Engineer: The target is a bacterial OB-fold domain-containing protein from Vibrio cholerae: MSDDTPVTLTGFITSSLGGDLYRFADSTGDIIVEIESDKWFGVNVTPETKVTIWGEIEKEFRSTRIDVSMIRLAN

The starting nanobody, numbered sequentially along its chain, is: QVQLQESGGGLVQAGGSLRLSCTASGRTSSVQVMGWFRQAPGKDREFVAAIFWDSGSTDNAGSVKGRFTISRDNAKNTVYLQMNSLKPEDTAVYYCAASKGFNPRPLSSYAYWGQGTQVTVSS

Computed backbone of the complex, before any changes:
Amino acid sequence: MSDDTPVTLTGFITSSLGGDLYRFADSTGDIIVEIESDKWFGVNVTPETKVTIWGEIEKEFRSTRIDVSMIRLAN
Amino acid sequence: QVQLQESGGGLVQAGGSLRLSCTASGRTSSVQVMGWFRQAPGKDREFVAAIFWDSGSTDNAGSVKGRFTISRDNAKNTVYLQMNSLKPEDTAVYYCAASKGFNPRPLSSYAYWGQGTQVTVSS
């Protein structure tokens, strides 16, 4: 899977991992996402809040995560 | 269903320090973030600092960065705000708040609020 591949996913933020990292889950599994504080734009997101995230896949040495550029409540 | 009890406010001279405490009780398992807000006379309530319940990560407003430190004692369900190098403009009522969500900055994220504690910094 190439770095910087754009993705859009719908699911849930289930826990905070520290350092702007969160666990994101949908029906297919979970992945670590990075959401900088200014990307929230005032949305109130609990573990029960369904959201859509837009971002890019980032591959680090032994891990894969999504750099989130936008998060919104899901329709 | 979450109760917050604050302590530690008072009068202090500029350059001094205070430590605020806030203890959470009740159904705290749903809390994701605890934070501090403040309200000076005639102004809106503003974000000061927050700490994520699970990870211990913190977020500080720019106006207090480097001077205030938020921390948590997991065993006591208590958050602290260590306020150093206090200035007269830090004078305000300080409120502890708890959120079920992950966004620490807006007031609307916080469902539970303490009664507030006065901090007064004399010049």

Analyst: However plausible they look, all the structures and binding effects here are computed, not measured.

Engineer: The first candidate is F52Y+S55Q+S57A+F102Q. In CDR2, F52 rests on target S16, while S55 and S57 hydrogen-bond to target S16 and the G19 backbone. In CDR3, F102 sits among target residues including I13, Y22, W40 and P47. What happens?

Analyst: Predicted binding is greatly reduced, and no reliable pose emerges. A polar glutamine probably suits the largely hydrophobic pocket around 102 poorly, though the other substitutions may contribute.

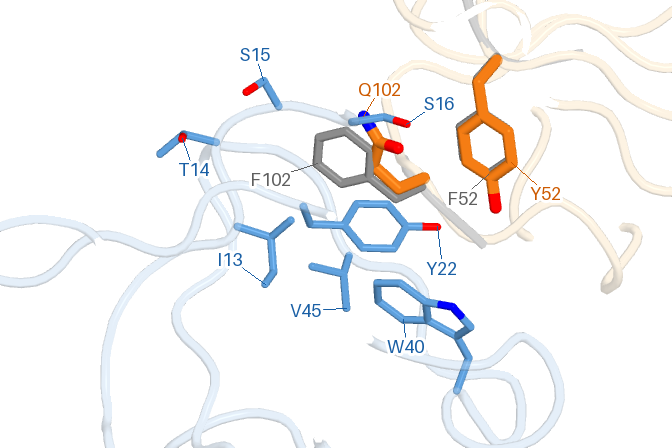
F102Q and F52Y, overlaid on the parent pose near target I13, S16, Y22 and W40, with old side chains gray, new ones orange and target residues blue. In every panel, a dashed line is a polar contact in that particular model; the text follows the consensus of the predictions, so the two can differ.

Engineer: What about F102W alone, in that same pocket?

Analyst: Predicted affinity is higher, and this becomes the parent sequence. W102 keeps the backbone pairing with target V45, adds packing against T14 and V45, and hydrogen-bonds to the I13 backbone. Binder S99 and the backbones of W102 and N103 also gain hydrogen bonds to target N44. The indole likely fills the pocket better while offering an NH that phenylalanine lacks.

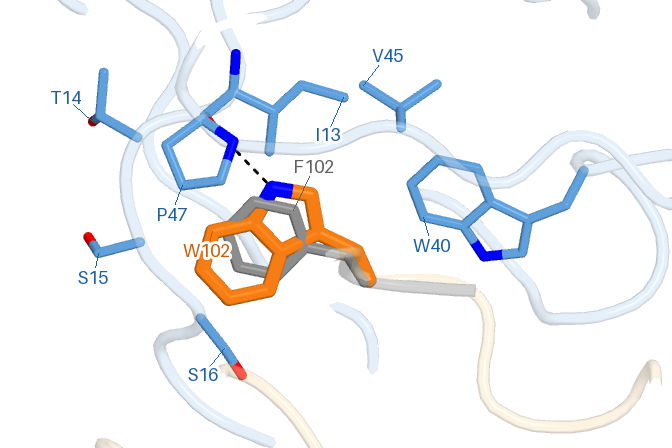
F102W among target I13, T14, S15, S16, W40, V45 and P47.

Engineer: And S99A, at the CDR3 serine that now bonds to target N44?

Analyst: Computed binding goes down. A99 makes no lasting contact, and binder W102 and N103 lose their hydrogen bonds to the target's V43–N44 stretch. A polar side chain here may help seat CDR3 against that loop.

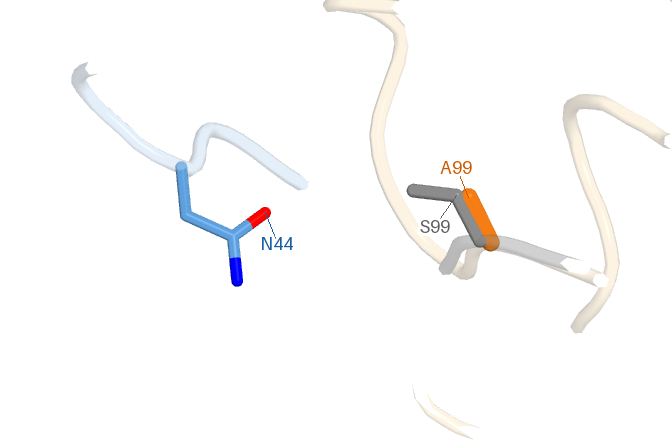
S99A beside target N44.

Engineer: Next is D54G+S55T+K100G+S108R. S55 bonds to target S16 and lies against L17. D54 only grazes target S15 and S16, K100 grazes T46 and P47, and S108 grazes G42.

Analyst: The modelled interface deteriorates sharply, leaving no dependable pose. The new glycines might loosen both binding loops, but no single substitution can be blamed.

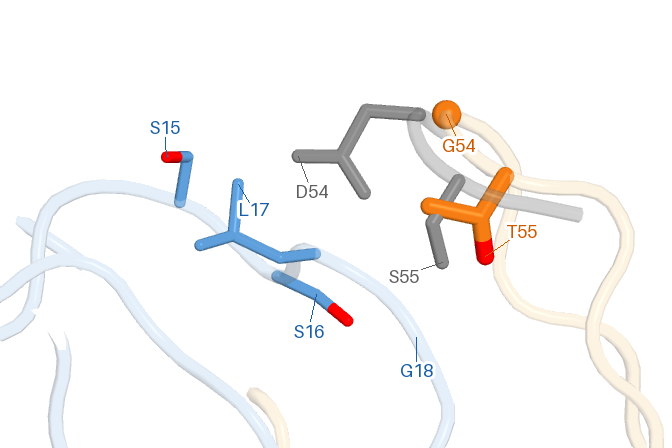
S55T and D54G near target S15, S16, L17 and G18.

Engineer: How does F52K+D54Q+S99F+P106S fare? F52 lies against target S16 and Y22, D54 brushes S16, S99 bonds to N44, and P106 rests on G42.

Analyst: It is predicted to destabilize the complex severely, and its placement is uncertain. Losing an aromatic contact, a polar contact and a loop-stiffening proline could each matter.

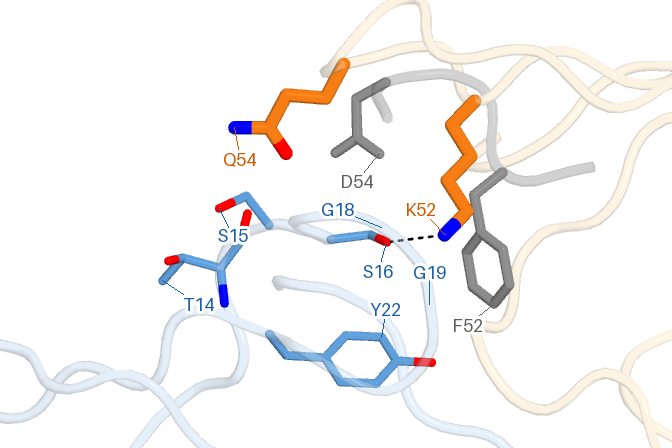
F52K and D54Q near target S15, S16, G19 and Y22.

Engineer: Consider F52Y+S57D+S99N+S109N. F52 and S99 have those same contacts, S57 now only skims target G18 and G19, and S109 contacts target N44 through packing and a backbone hydrogen bond.

Analyst: Predicted binding is improved, so all these substitutions enter the parent sequence. Y52 adds a hydrogen bond to target Y22, and D57 lies against G18 and bonds to the G19 backbone. N109 still packs against target N44, but N99 hardly reaches it, and CDR3 loses hydrogen bonds to V43 and N44. Firmer CDR2 contacts may outweigh those losses, though this candidate cannot apportion the credit.

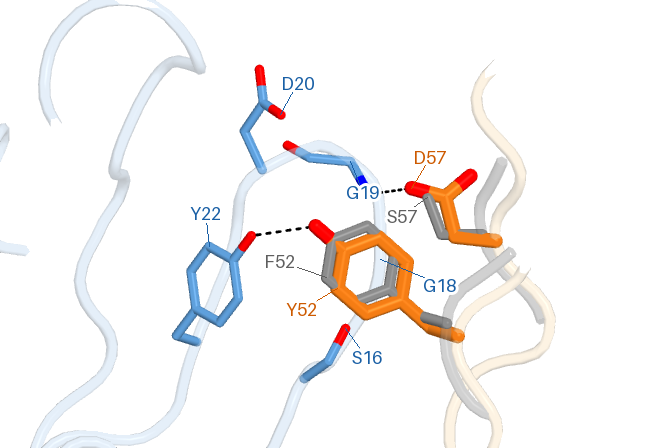
F52Y and S57D beside target S16, G18, G19, D20 and Y22.

Engineer: Then D54E+D57G+N99D+N109F? D54 currently bonds to the target's S16 backbone and D57 to its G19 backbone, while N99 and N109 flank target N44.

Analyst: Predicted affinity is much lower, with no trustworthy pose. Disturbing both CDR2 aspartates could cost their hydrogen bonds, and charge or bulk may fit poorly beside N44.

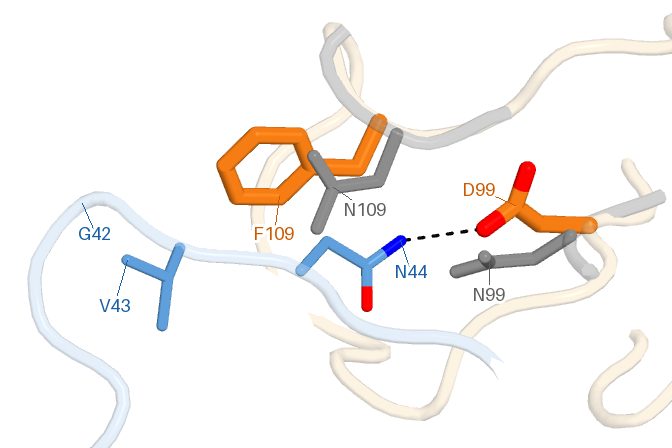
N109F and N99D near target G42, V43 and N44.

Engineer: What about Y52F+S55G+D57S+W102F? These residues hydrogen-bond to target Y22, S16, G19 and I13, respectively.

Analyst: Computed binding goes down steeply. Both phenylalanines still pack against the target, but G55 and S57 make only glancing contact, and all those side-chain hydrogen bonds disappear. New bonds elsewhere, including binder N99 to target N44, apparently cannot compensate.

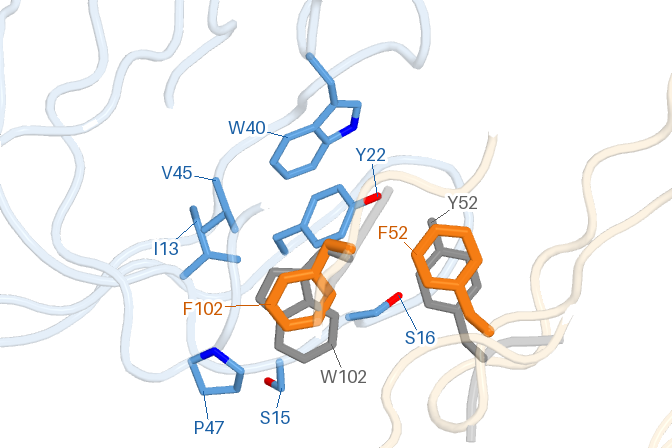
W102F and Y52F among target I13, S16, Y22, W40 and P47.

Engineer: And Y52F by itself, at the ring that meets target S16 and Y22?

Analyst: Predicted binding is reduced. F52 scarcely contacts either residue, and binder W102 loses its bond to target I13, although CDR3 regains bonds to V43 and N44. The hydroxyl seems to hold the ring against Y22, suggesting that F52Y contributes to the earlier gain.

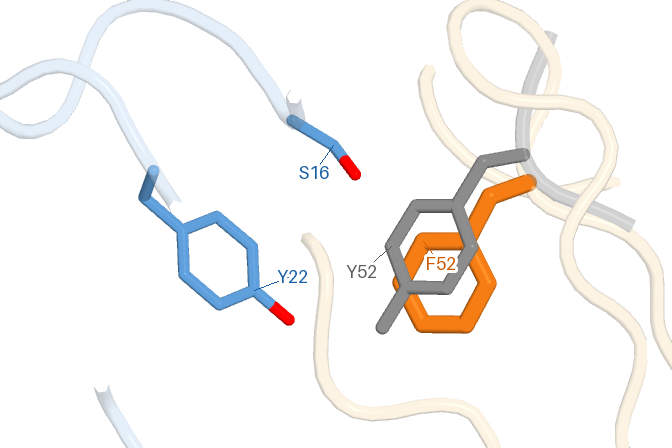
Y52F beside target S16 and Y22.

Engineer: What does N99P do? The asparagine only brushes target N44.

Analyst: The modelled interface deteriorates badly, and no convincing pose remains. So light a contact hardly explains that. Proline removes the backbone NH and restricts the chain, so it may distort CDR3.

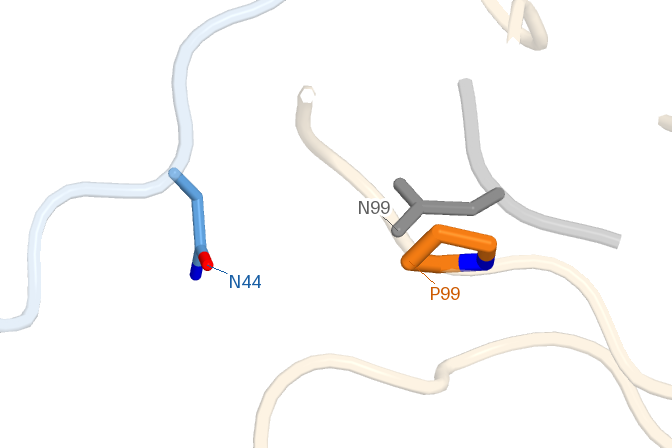
N99P near target N44.

Engineer: And G101L? That CDR3 glycine makes faint contact with target N44, V45 and T46.

Analyst: Predicted affinity is far lower, without a credible pose. Next to binder W102, whose backbone pairs with target V45, leucine may lack room or disfavor a bend that glycine allows.

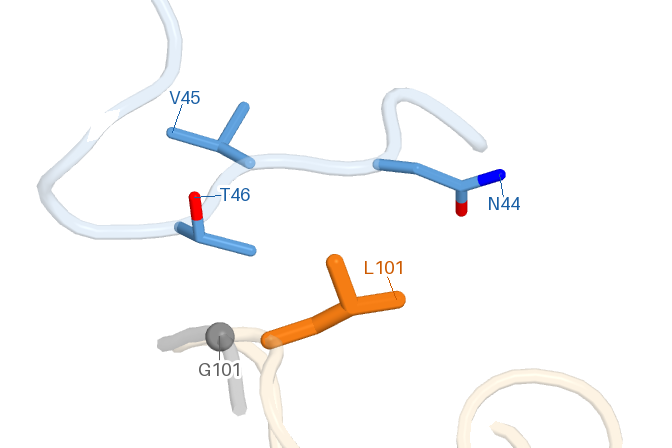
G101L near target N44, V45 and T46.

Engineer: Next comes Y52F+S55T+K100R+W102F. Y52, S55 and W102 bond to target Y22, S16 and I13, while K100 skims T46 and P47.

Analyst: Predicted binding is essentially unchanged, and the parent sequence stays. Those side-chain hydrogen bonds vanish, but T55 packs against target L17 and G18, R100 forms a salt bridge with target E48, and binder N103 and N109 bond to the target's V43 backbone. The gains may offset the losses, but arginine's own effect is not isolated.

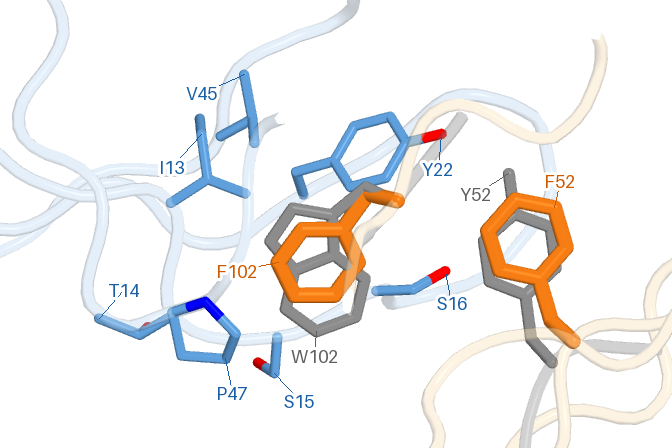
W102F and Y52F among target I13, S16, Y22, V45 and P47.

Engineer: How about N103V? This CDR3 asparagine lies against target W40.

Analyst: Computed binding goes up substantially, making this the parent sequence. V103 keeps the W40 contact, and its backbone bonds to target N44, as do binder N99 and the N109 backbone. A nonpolar side chain likely suits the tryptophan ring better than an amide, and its branching may steady the loop.

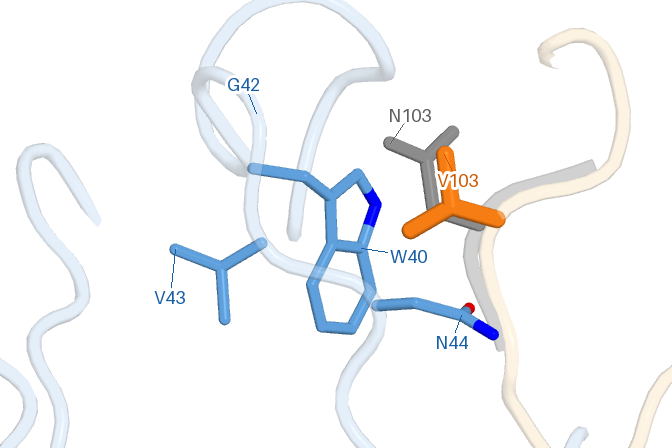
N103V beside target W40, G42, V43 and N44.

Engineer: Now S55R+K100S+V103T+N109G. S55 contacts target S16 and L17, K100 grazes T46 and P47, V103 rests on W40, and N109 sits against N44.

Analyst: This is predicted to destabilize the complex greatly, with no well-defined pose. Arginine may crowd the target near S16, and threonine returns polarity beside W40, but their effects cannot be separated from the rest.

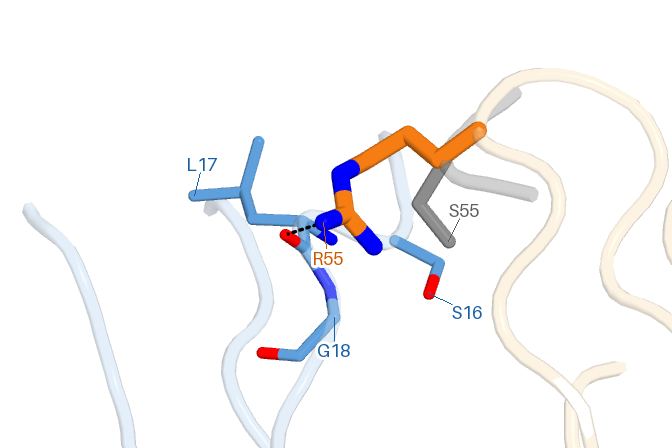
S55R near target S16, L17 and G18.

Engineer: What of S55Y+D57M+G101P+N109F? S55 and D57 bond to target S16 and G19, G101 skims the target's N44–T46 stretch, and N109 bonds to N44.

Analyst: Predicted binding is drastically reduced, and the pose is unresolved. Bulky groups replace compact polar ones while proline constrains CDR3, and either could be responsible.

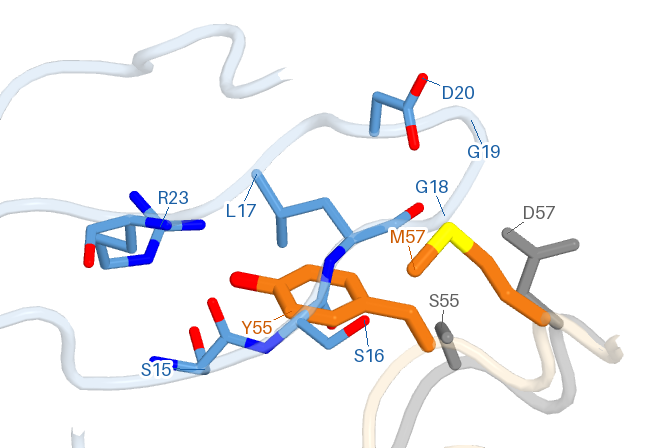
S55Y and D57M, overlaid on the parent pose near target S16, L17, G18 and G19.

Engineer: And S55L alone? The serine bonds to target S16 and packs against S16 and L17.

Analyst: Predicted affinity is much lower. L55 still touches target L17 but loses S16, and binder W102 loses contact with target T46. Despite the neighboring leucine, this site seems to favor a small hydroxyl-bearing residue, which fits threonine being tolerated in one earlier combination.

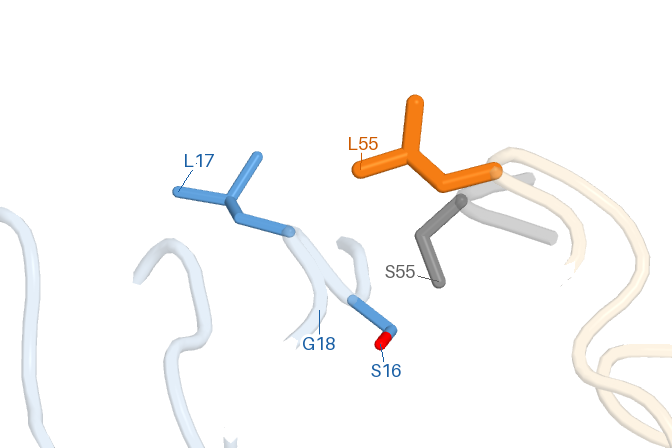
S55L beside target S16, L17 and G18.

Engineer: What about Q32N+S55A+W102I+N109D? Q32 in CDR1 rests on target P47, S55 bonds to S16, W102 fills the pocket, and N109 contacts N44.

Analyst: Computed binding goes down heavily, and no pose is dependable. Isoleucine probably leaves much of the pocket empty and alanine lacks serine's hydroxyl, though neither is tested alone.

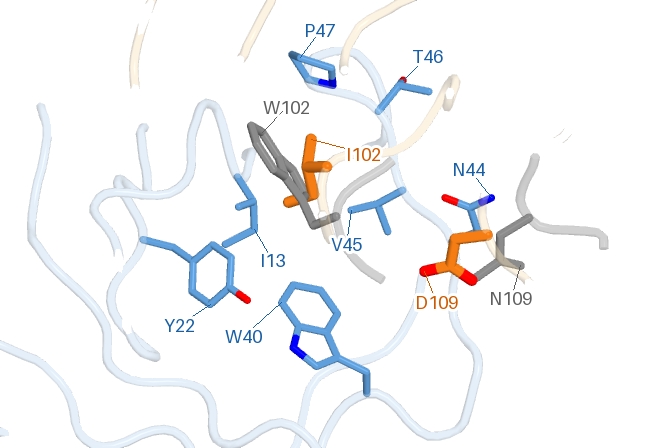
W102I and N109D near target I13, Y22, W40, N44 and P47.

Engineer: Which design is best overall?

Analyst: The one carrying F52Y+S57D+S99N+F102W+N103V+S109N. Its predicted affinity is far higher than the starting nanobody's, and its interface is confidently modelled: QVQLQESGGGLVQAGGSLRLSCTASGRTSSVQVMGWFRQAPGKDREFVAAIYWDSGDTDNAGSVKGRFTISRDNAKNTVYLQMNSLKPEDTAVYYCAANKGWVPRPLSNYAYWGQGTQVTVSS

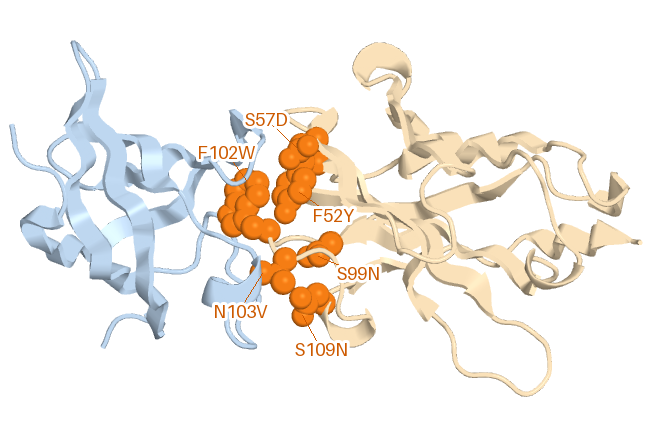
The whole final complex, with the target pale blue, the binder pale orange and side chains that differ from the start as orange spheres.

Engineer: So what does this target want from a binder?

Analyst: The predictions favor a large aromatic at binder 102, preferably tryptophan, filling the pocket lined by target I13, Y22, W40 and P47 and bonding to the I13 and V45 backbones. Beside it, nonpolar V103 suits target W40. In CDR2, they favor Y52 bonding to target Y22 and a small hydroxyl at 55 for target S16, with D57 reaching the G19 backbone. Binder N99 and N109 supply compact polar contacts to target N44, and Q32 rests on P47, although the individual value of these residues and of D57 is less certain.

They disfavor leucine at binder 55 or 101, alanine or proline at 99, and removing the Y52 hydroxyl on its own. Nonaromatic residues at 102 also look risky, though they appear only in combinations. Even a position with little target contact, such as G101, can be costly to change, perhaps because it shapes the loop.